A tryptophan on a β-strand marks the binding site on RraB, a ribonuclease E inhibitor from Bacillaceae. Beside it lies a helix bearing hydrophobic side chains, and acidic residues surround both. The binder is a nanobody.

Target sequence: MFFKKRKFPRDEDGDVLHALDKYGCDFSVEQTVEFVIDVPNEISGIQVLEVLKTEGYRCELDHDEEEEMWTVYCFNDMMLTYEGIVEIQNKLRDLVHPLDGEIDGWGVGLEE

Starting nanobody: QVQLVESGGGLVQPGGSLRLSCAASGFTISSYWMTWVRQAPGKGPEWIATISNSGRKFYADSTKGRFTISRDNAKNTLYLQMTSLKPEDTALYYCARNRSKTIFAPGYAYRGPGTQVTVSS

The predicted pose of the binder on its target:
């Protein structure tokens, strides 16, 4: 009897990866992954931005005036693997937590 | 002011159908990716479906083709048509505006207060 394991773990990250695979994301090449970081204010946002840029990440600070929210978007070109997504989130969390940054998910663009 | 208000929930028997509505104000829903999420008692949030700004639709496996996301741009309203409902579909359903043009792990900043769906005999 042969058994094939074809699925990601059944958790929040694995569910997103499964959806990306289902909807035609190409796992054989690097993808640009967008990581979302919430910050409480502009000062924290600028500090996070500088730390992540020093670490070599491409990132942007965004202010949603309607929501009164500050967000740092961190972009990483990488192969989409469960282990890689978890690893980067943990690395980013360690870098941003001292600056009051909080990881709030990730995604890959699927719009044409 | 950004506001999302869900409606259309209620008590329904197994095998039944419901259409949930999410009325948006303060922004144009066709400019954003919009998402339905549900949360059953004692469980974490579960992504259900997303519609992109161009109208492309994405579904979680748990829907099994029983749910359809749609929107009416003229009414600035998002919909979730649910059919063949099962007891395990019992949850608080809420809509959310995505932070960017992608499918996200949970953590949506903008969401409505939700509408309760209870599937029980």

All structures and binding effects here come from computation, not experiment. Residues are numbered sequentially along each chain, not by an antibody scheme, and belong to the nanobody unless labelled as the target's. Each mutant is compared with the reference, the best design so far.

## Mutant 1

Q: In CDR3, S100 hydrogen-bonds to target E34. What does S100→K do?

A: Predicted binding is about the same, so the starting design remains the reference. The lysine only grazes target E34, forming no salt bridge to replace the hydrogen bond, and R56 loses its bond to the backbone of target Y23.

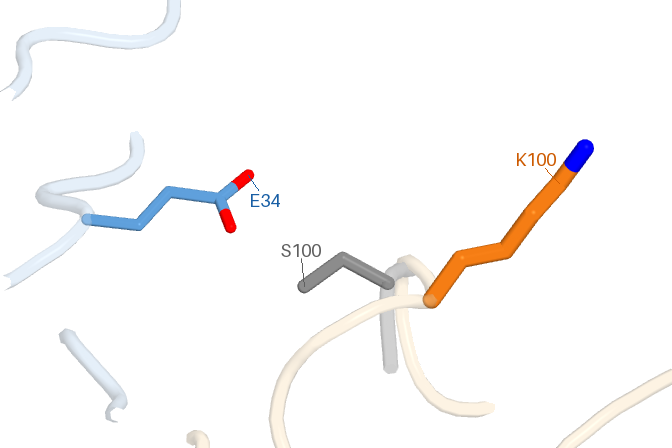
S100→K beside target E34, with the old side chain gray, the new one orange and the target blue. Each close-up shows one of several predicted models, with close polar atoms joined by dashes; a bond that most other predictions lack is treated as absent in the text.

## Mutant 2

Q: R56 in CDR2 hydrogen-bonds to the backbone of target Y23, and R97 in CDR3 forms a salt bridge with target D64. What follows from R56→N with R97→S?

A: Predicted binding is far weaker, and no reliable bound structure emerges. Removing positive charge may be costly against this acidic target, but neither mutation can be blamed alone.

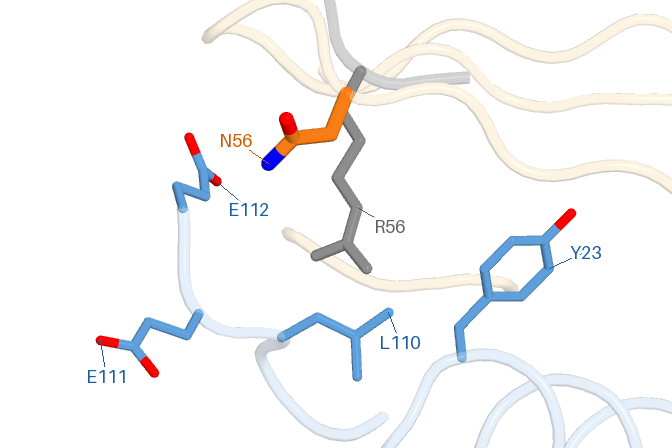
R56→N with target Y23, L110, E111 and E112.

## Mutant 3

Q: N53 in CDR2 has no consistent partner, while R97 pairs with target D64. What about N53→H with R97→T?

A: This is a much poorer predicted binder, and its placement is uncertain. Both double mutants remove R97, which suggests that this arginine matters, though neither isolates it.

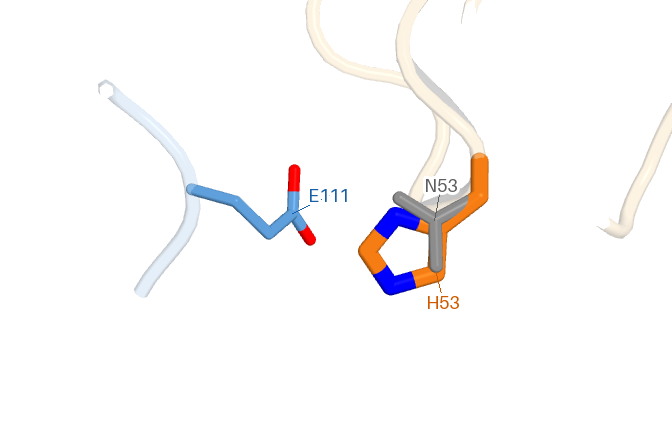
N53→H near target E111, with the mutant overlaid on the reference pose.

## Mutant 4

Q: K101 in CDR3 brushes target G109 and L110. How does the charge reversal K101→D fare?

A: The modelled interface improves, making this the reference. The aspartate has no lasting target contact, but F104 gains packing against target G105 and G107, while W33 leaves target L110 and R56 loses its bond to target Y23. The benefit may come indirectly, through loop shape.

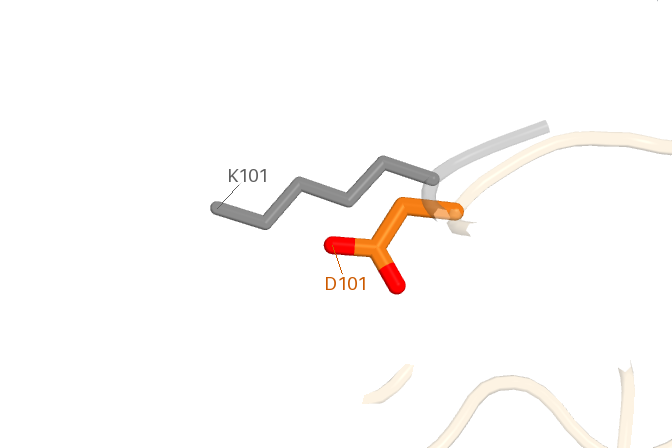
K101→D, with no target residue near enough to draw.

## Mutant 5

Q: F104 in CDR3 rests against target strand residues V36, G105, W106 and G107. What happens with F104→P?

A: Predicted binding is weaker. The new proline meets target V16 instead, P106 moves onto target V36 and W106, and D61 loses its hydrogen bond to target H18. Proline probably cannot cover this glycine-rich surface as a flat aromatic ring does.

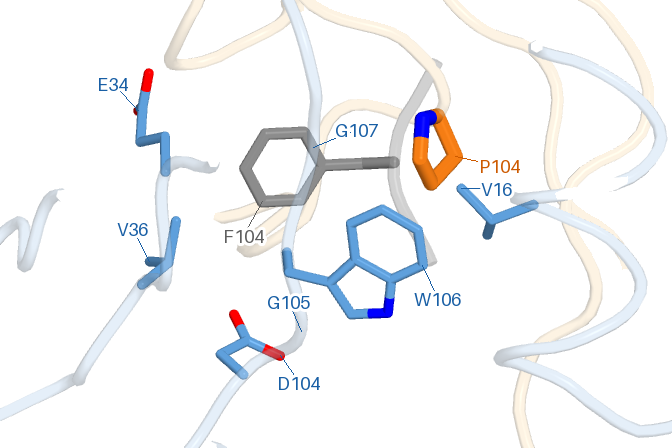
F104→P with target V16, E34, V36 and D104 through G107.

## Mutant 6

Q: P106 in CDR3 lies against target E12. Does P106→N make a difference?

A: It is expected to help, and is carried forward. Asparagine also lies against target E12, so the contacts do not explain the gain. Removing the proline ring may let the loop settle more comfortably.

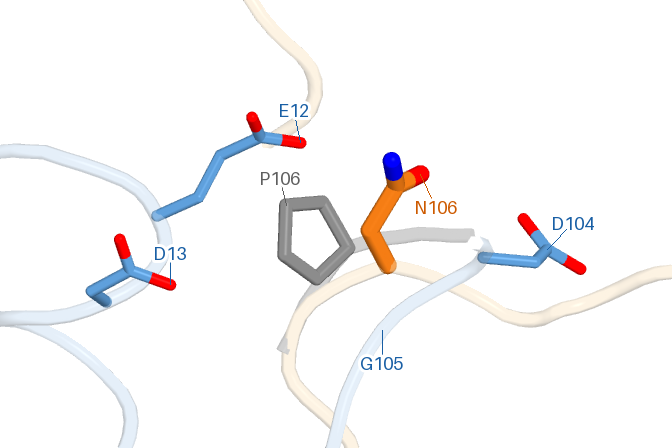
P106→N with target E12, D13, D104 and G105.

## Mutant 7

Q: N106 now sits against target E12. What does N106→T bring?

A: The modelled interface deteriorates, so asparagine stays. Threonine keeps that contact, but I103 and A105 leave target V16, and A105 loses its backbone hydrogen bond with target W106. Like proline, β-branched threonine may restrict the backbone where asparagine allows freedom.

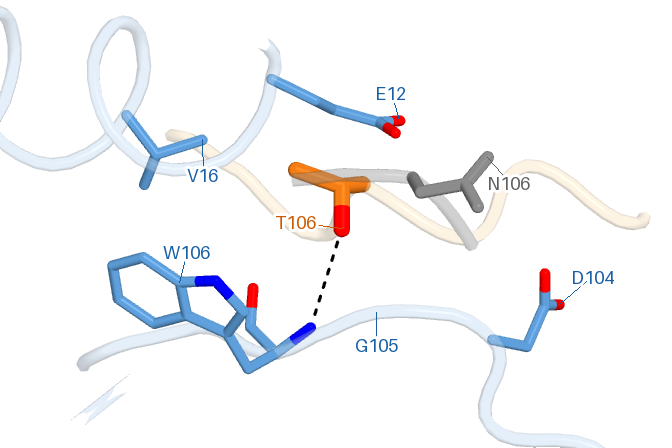
N106→T with target E12, V16 and D104 through W106.

## Mutant 8

Q: The backbone of Y59 in CDR2 hydrogen-bonds to target K22 and Y23, and F104 covers target V36, W106 and G107. How do Y59→G and F104→H do together?

A: Predicted binding hardly changes, and the reference stands. Glycine keeps the backbone bonds, which need no side chain. Histidine covers the same patch and hydrogen-bonds to the backbone of target W106, suggesting that another flat ring can serve, although the mutations could be offsetting each other.

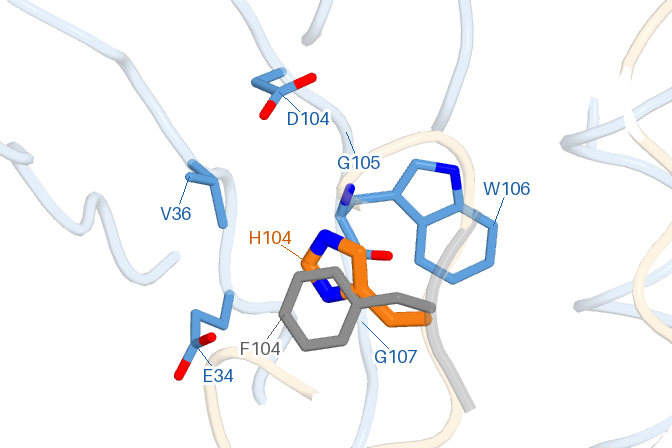
F104→H with target E34, V36 and D104 through G107.

## Mutant 9

Q: In this reference, S100 only skims target E34. What is the effect of S100→Y?

A: It is expected to hurt badly. Tyrosine finds no stable partner, and the contacts do not account for so large a drop. Since flexible lysine is tolerated in mutant 1, a bulky, rigid ring may fit the loop poorly.

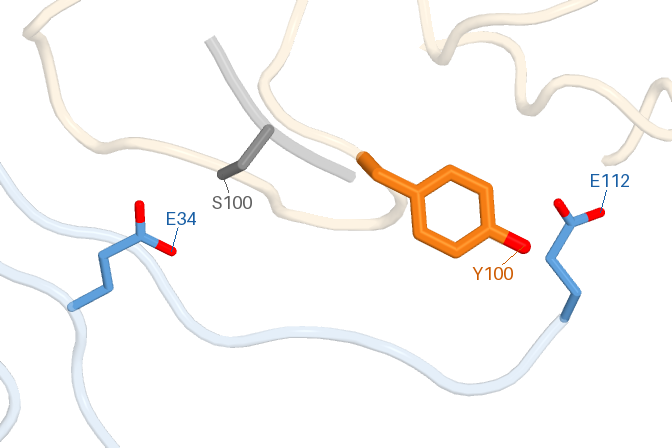
S100→Y with target E34 and E112.

## Mutant 10

Q: A105 in CDR3 touches target V16 and W106, and its backbone hydrogen-bonds to that tryptophan's backbone. What comes of A105→P?

A: The mutant is a poorer predicted binder. Proline holds none of these contacts, while T102 loses its bond to target V108 and F104 leaves target V36. A likely cause is that proline lacks the amide hydrogen used in pairing with a strand.

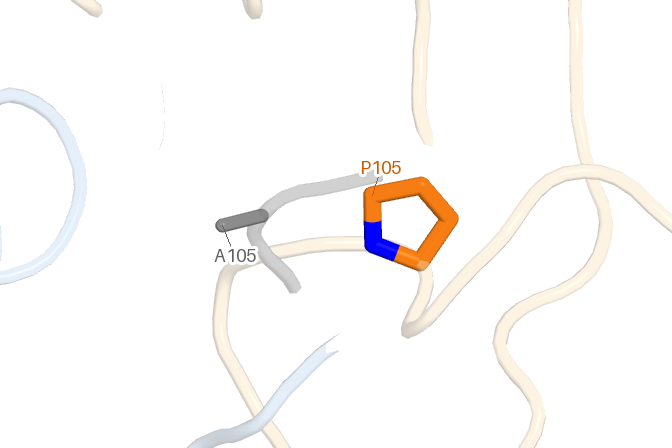
A105→P, with the old binder overlaid on the new pose and no target residue near enough to draw.

## Mutant 11

Q: F58 in CDR2 nestles against target Y23 and L110, and F104 against target V36, W106 and G107. What if F58→K accompanies F104→H?

A: Predicted binding is much weaker, with no dependable model of the complex. Because the histidine is tolerated in mutant 8, suspicion falls on placing a charged lysine at a hydrophobic contact, though this pair cannot prove it.

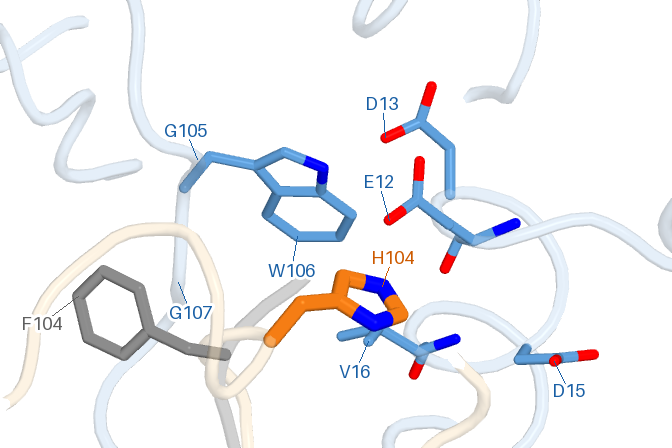
F104→H overlaid on the reference pose, with target E12, D13, D15, V16 and G105 through G107.

## Mutant 12

Q: K57 in CDR2 makes glancing contact with target Y23. Does K57→W matter?

A: The modelled interface is about as good as before, and lysine stays. Tryptophan likewise only skims target Y23, so its extra surface probably goes unused.

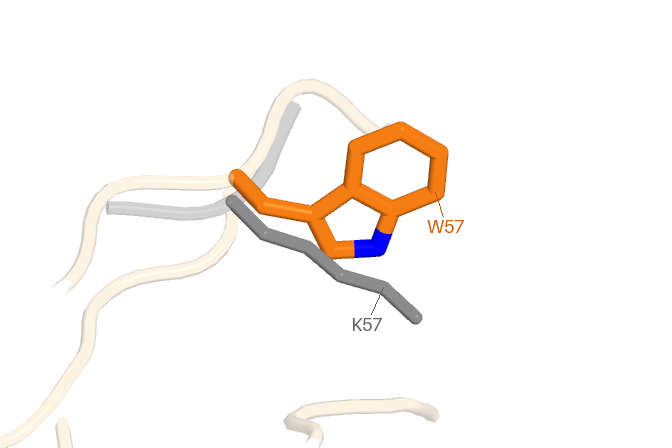
K57→W, with no target residue close enough to show.

## Mutant 13

Q: I103 in CDR3 contacts target V16 and L110. How does the isomer swap I103→L turn out?

A: Predicted binding is stronger, and this becomes the reference. Leucine reaches target helix residues A19 and L20, keeps target L110 and pairs its backbone with that of target V108, which T102 no longer bonds. N106 also gains a hydrogen bond to target D13. Branching farther from the backbone seems to suit the hydrophobic space between helix and strand.

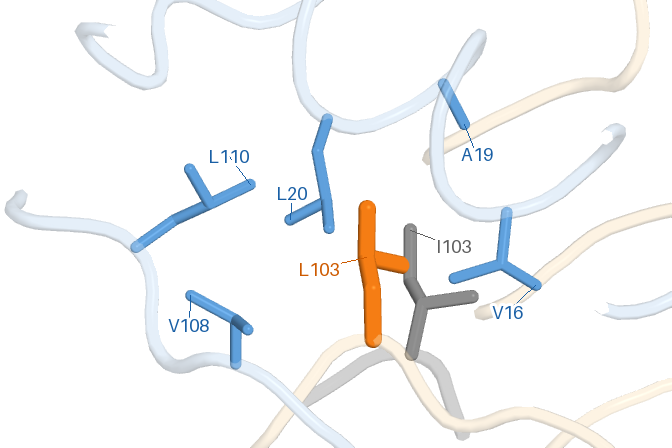
I103→L with target V16, A19, L20, V108 and L110.

## Mutant 14

Q: F58 still lies against target Y23 and L110. What does F58→D do alone?

A: The modelled interface deteriorates sharply. Aspartate scarcely reaches target Y23 and loses target L110, and the Y59 backbone no longer bonds to target Y23. Together with mutant 11, this suggests that the patch needs a hydrophobic side chain rather than either charge.

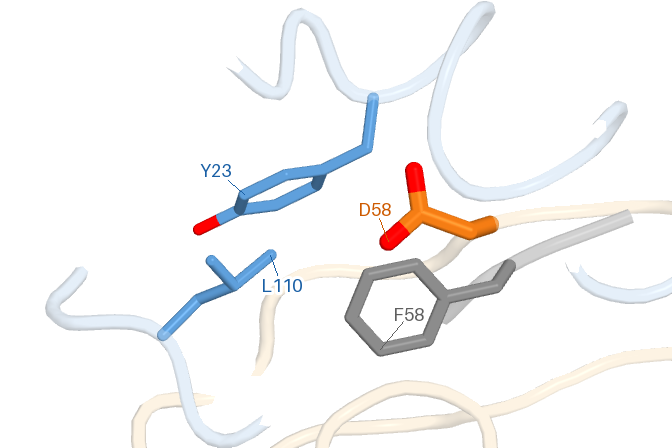
F58→D with target Y23 and L110.

## Mutant 15

Q: G55 in CDR2 has no regular target contact, and G107 in CDR3 grazes target D104 and G105. What about G55→D with G107→N?

A: The pair makes a better predicted binder, and both mutations enter the reference. D55 finds no partner, and N107 only brushes target E12 and D104. Elsewhere, framework W47 gains packing and a backbone hydrogen bond with target D15, and F104 reaches target D104, although R56 and Y108 lose hydrogen bonds. The effect looks indirect and cannot be assigned to either mutation.

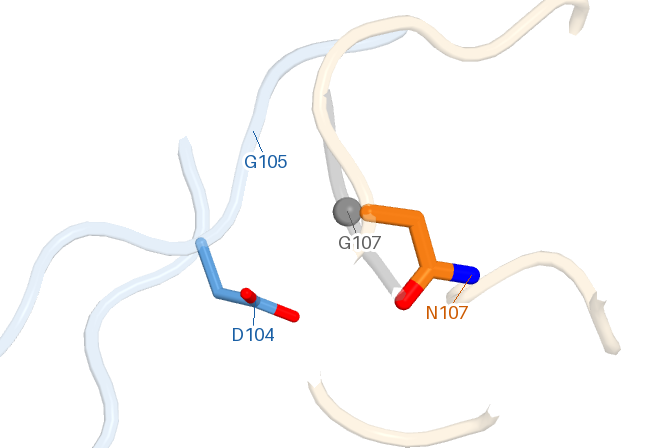
G107→N with target D104 and G105.

## Mutant 16

Q: Y59 bonds through its backbone to target K22 and Y23, while N107 lightly touches target E12 and D104. How do Y59→A and N107→H fare?

A: Together they are expected to hurt greatly. Both positions keep their contacts, but W47 loses target D15 and Q1 loses its bond to target E67. The framework may sit differently, through either mutation or both.

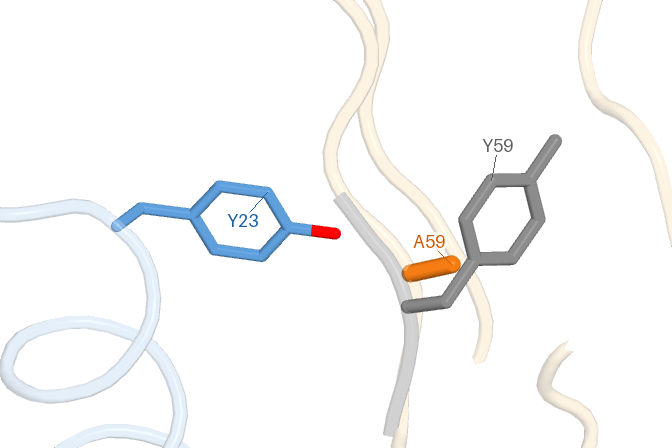
Y59→A beside target Y23.

## Mutant 17

Q: Y59 again starts with its backbone bonded to target K22 and Y23. What does Y59→E do by itself?

A: Predicted binding is far weaker. The backbone bonds survive, yet the same W47 and Q1 contacts disappear. Glycine is tolerated in mutant 8, in a different setting, so losing the ring may not be the whole cause. Negative charge here may also disturb the approach to an acidic target.

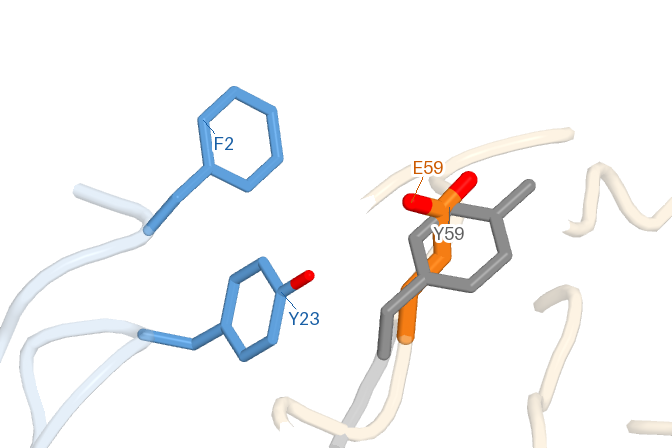
Y59→E with target F2 and Y23.

## Mutant 18

Q: R56 now only brushes target Y23, L110 and E111. What results from R56→Y?

A: Predicted binding is essentially unchanged, and the reference stands. Tyrosine makes no persistent contact, suggesting that this position contributes little in this design.

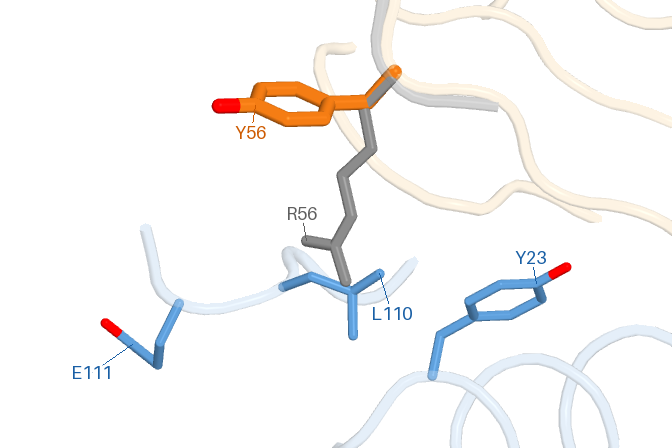
R56→Y with target Y23, L110 and E111.

## What the predictions favor

The best design overall is mutant 15, a far better predicted binder than the start, with a confidently modelled interface. It carries G55→D, K101→D, I103→L, P106→N and G107→N.

Final sequence: QVQLVESGGGLVQPGGSLRLSCAASGFTISSYWMTWVRQAPGKGPEWIATISNSDRKFYADSTKGRFTISRDNAKNTLYLQMTSLKPEDTALYYCARNRSDTLFANNYAYRGPGTQVTVSS

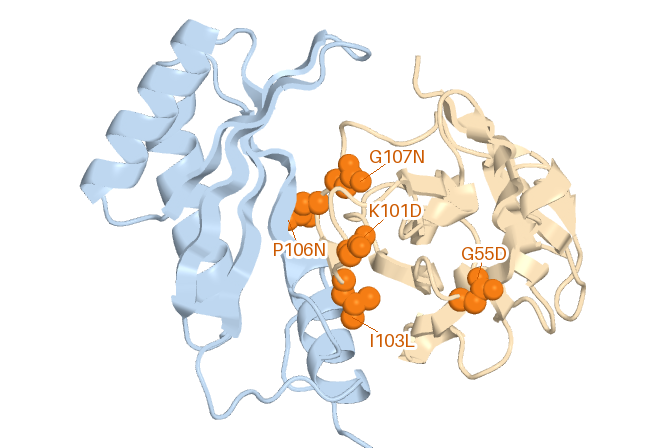
The final complex, with the target pale blue, the nanobody pale orange and side chains that differ from the start as orange spheres.

The predictions favor a CDR3 that runs along the strand holding target W106. That means leucine at 103 to reach the helix, a flat ring at 104, alanine at 105 with its backbone free to pair, and asparagine at 106, which in the final model bonds to target E12, D13 and Q89. Nearby, R99 forms salt bridges with target D38 and D104, and small, polar S100 bonds to target E34.

Along the target helix, they favor hydrophobic F58 against target Y23 and loop residue L110, with tyrosine the safest choice at 59. Framework W47 covers target D15, V16 and A19, and D61 pairs with target K22, though neither these positions nor R99 is varied here. Positions 56 and 57 appear tolerant.

The predictions disfavor charge at 58, glutamate at 59, tyrosine at 100, proline at 104 through 106, threonine at 106 and, less certainly, removing R97. Although the target is acidic, the best design gains aspartates at positions without steady contacts, so local fit and loop shape seem a better guide than net charge.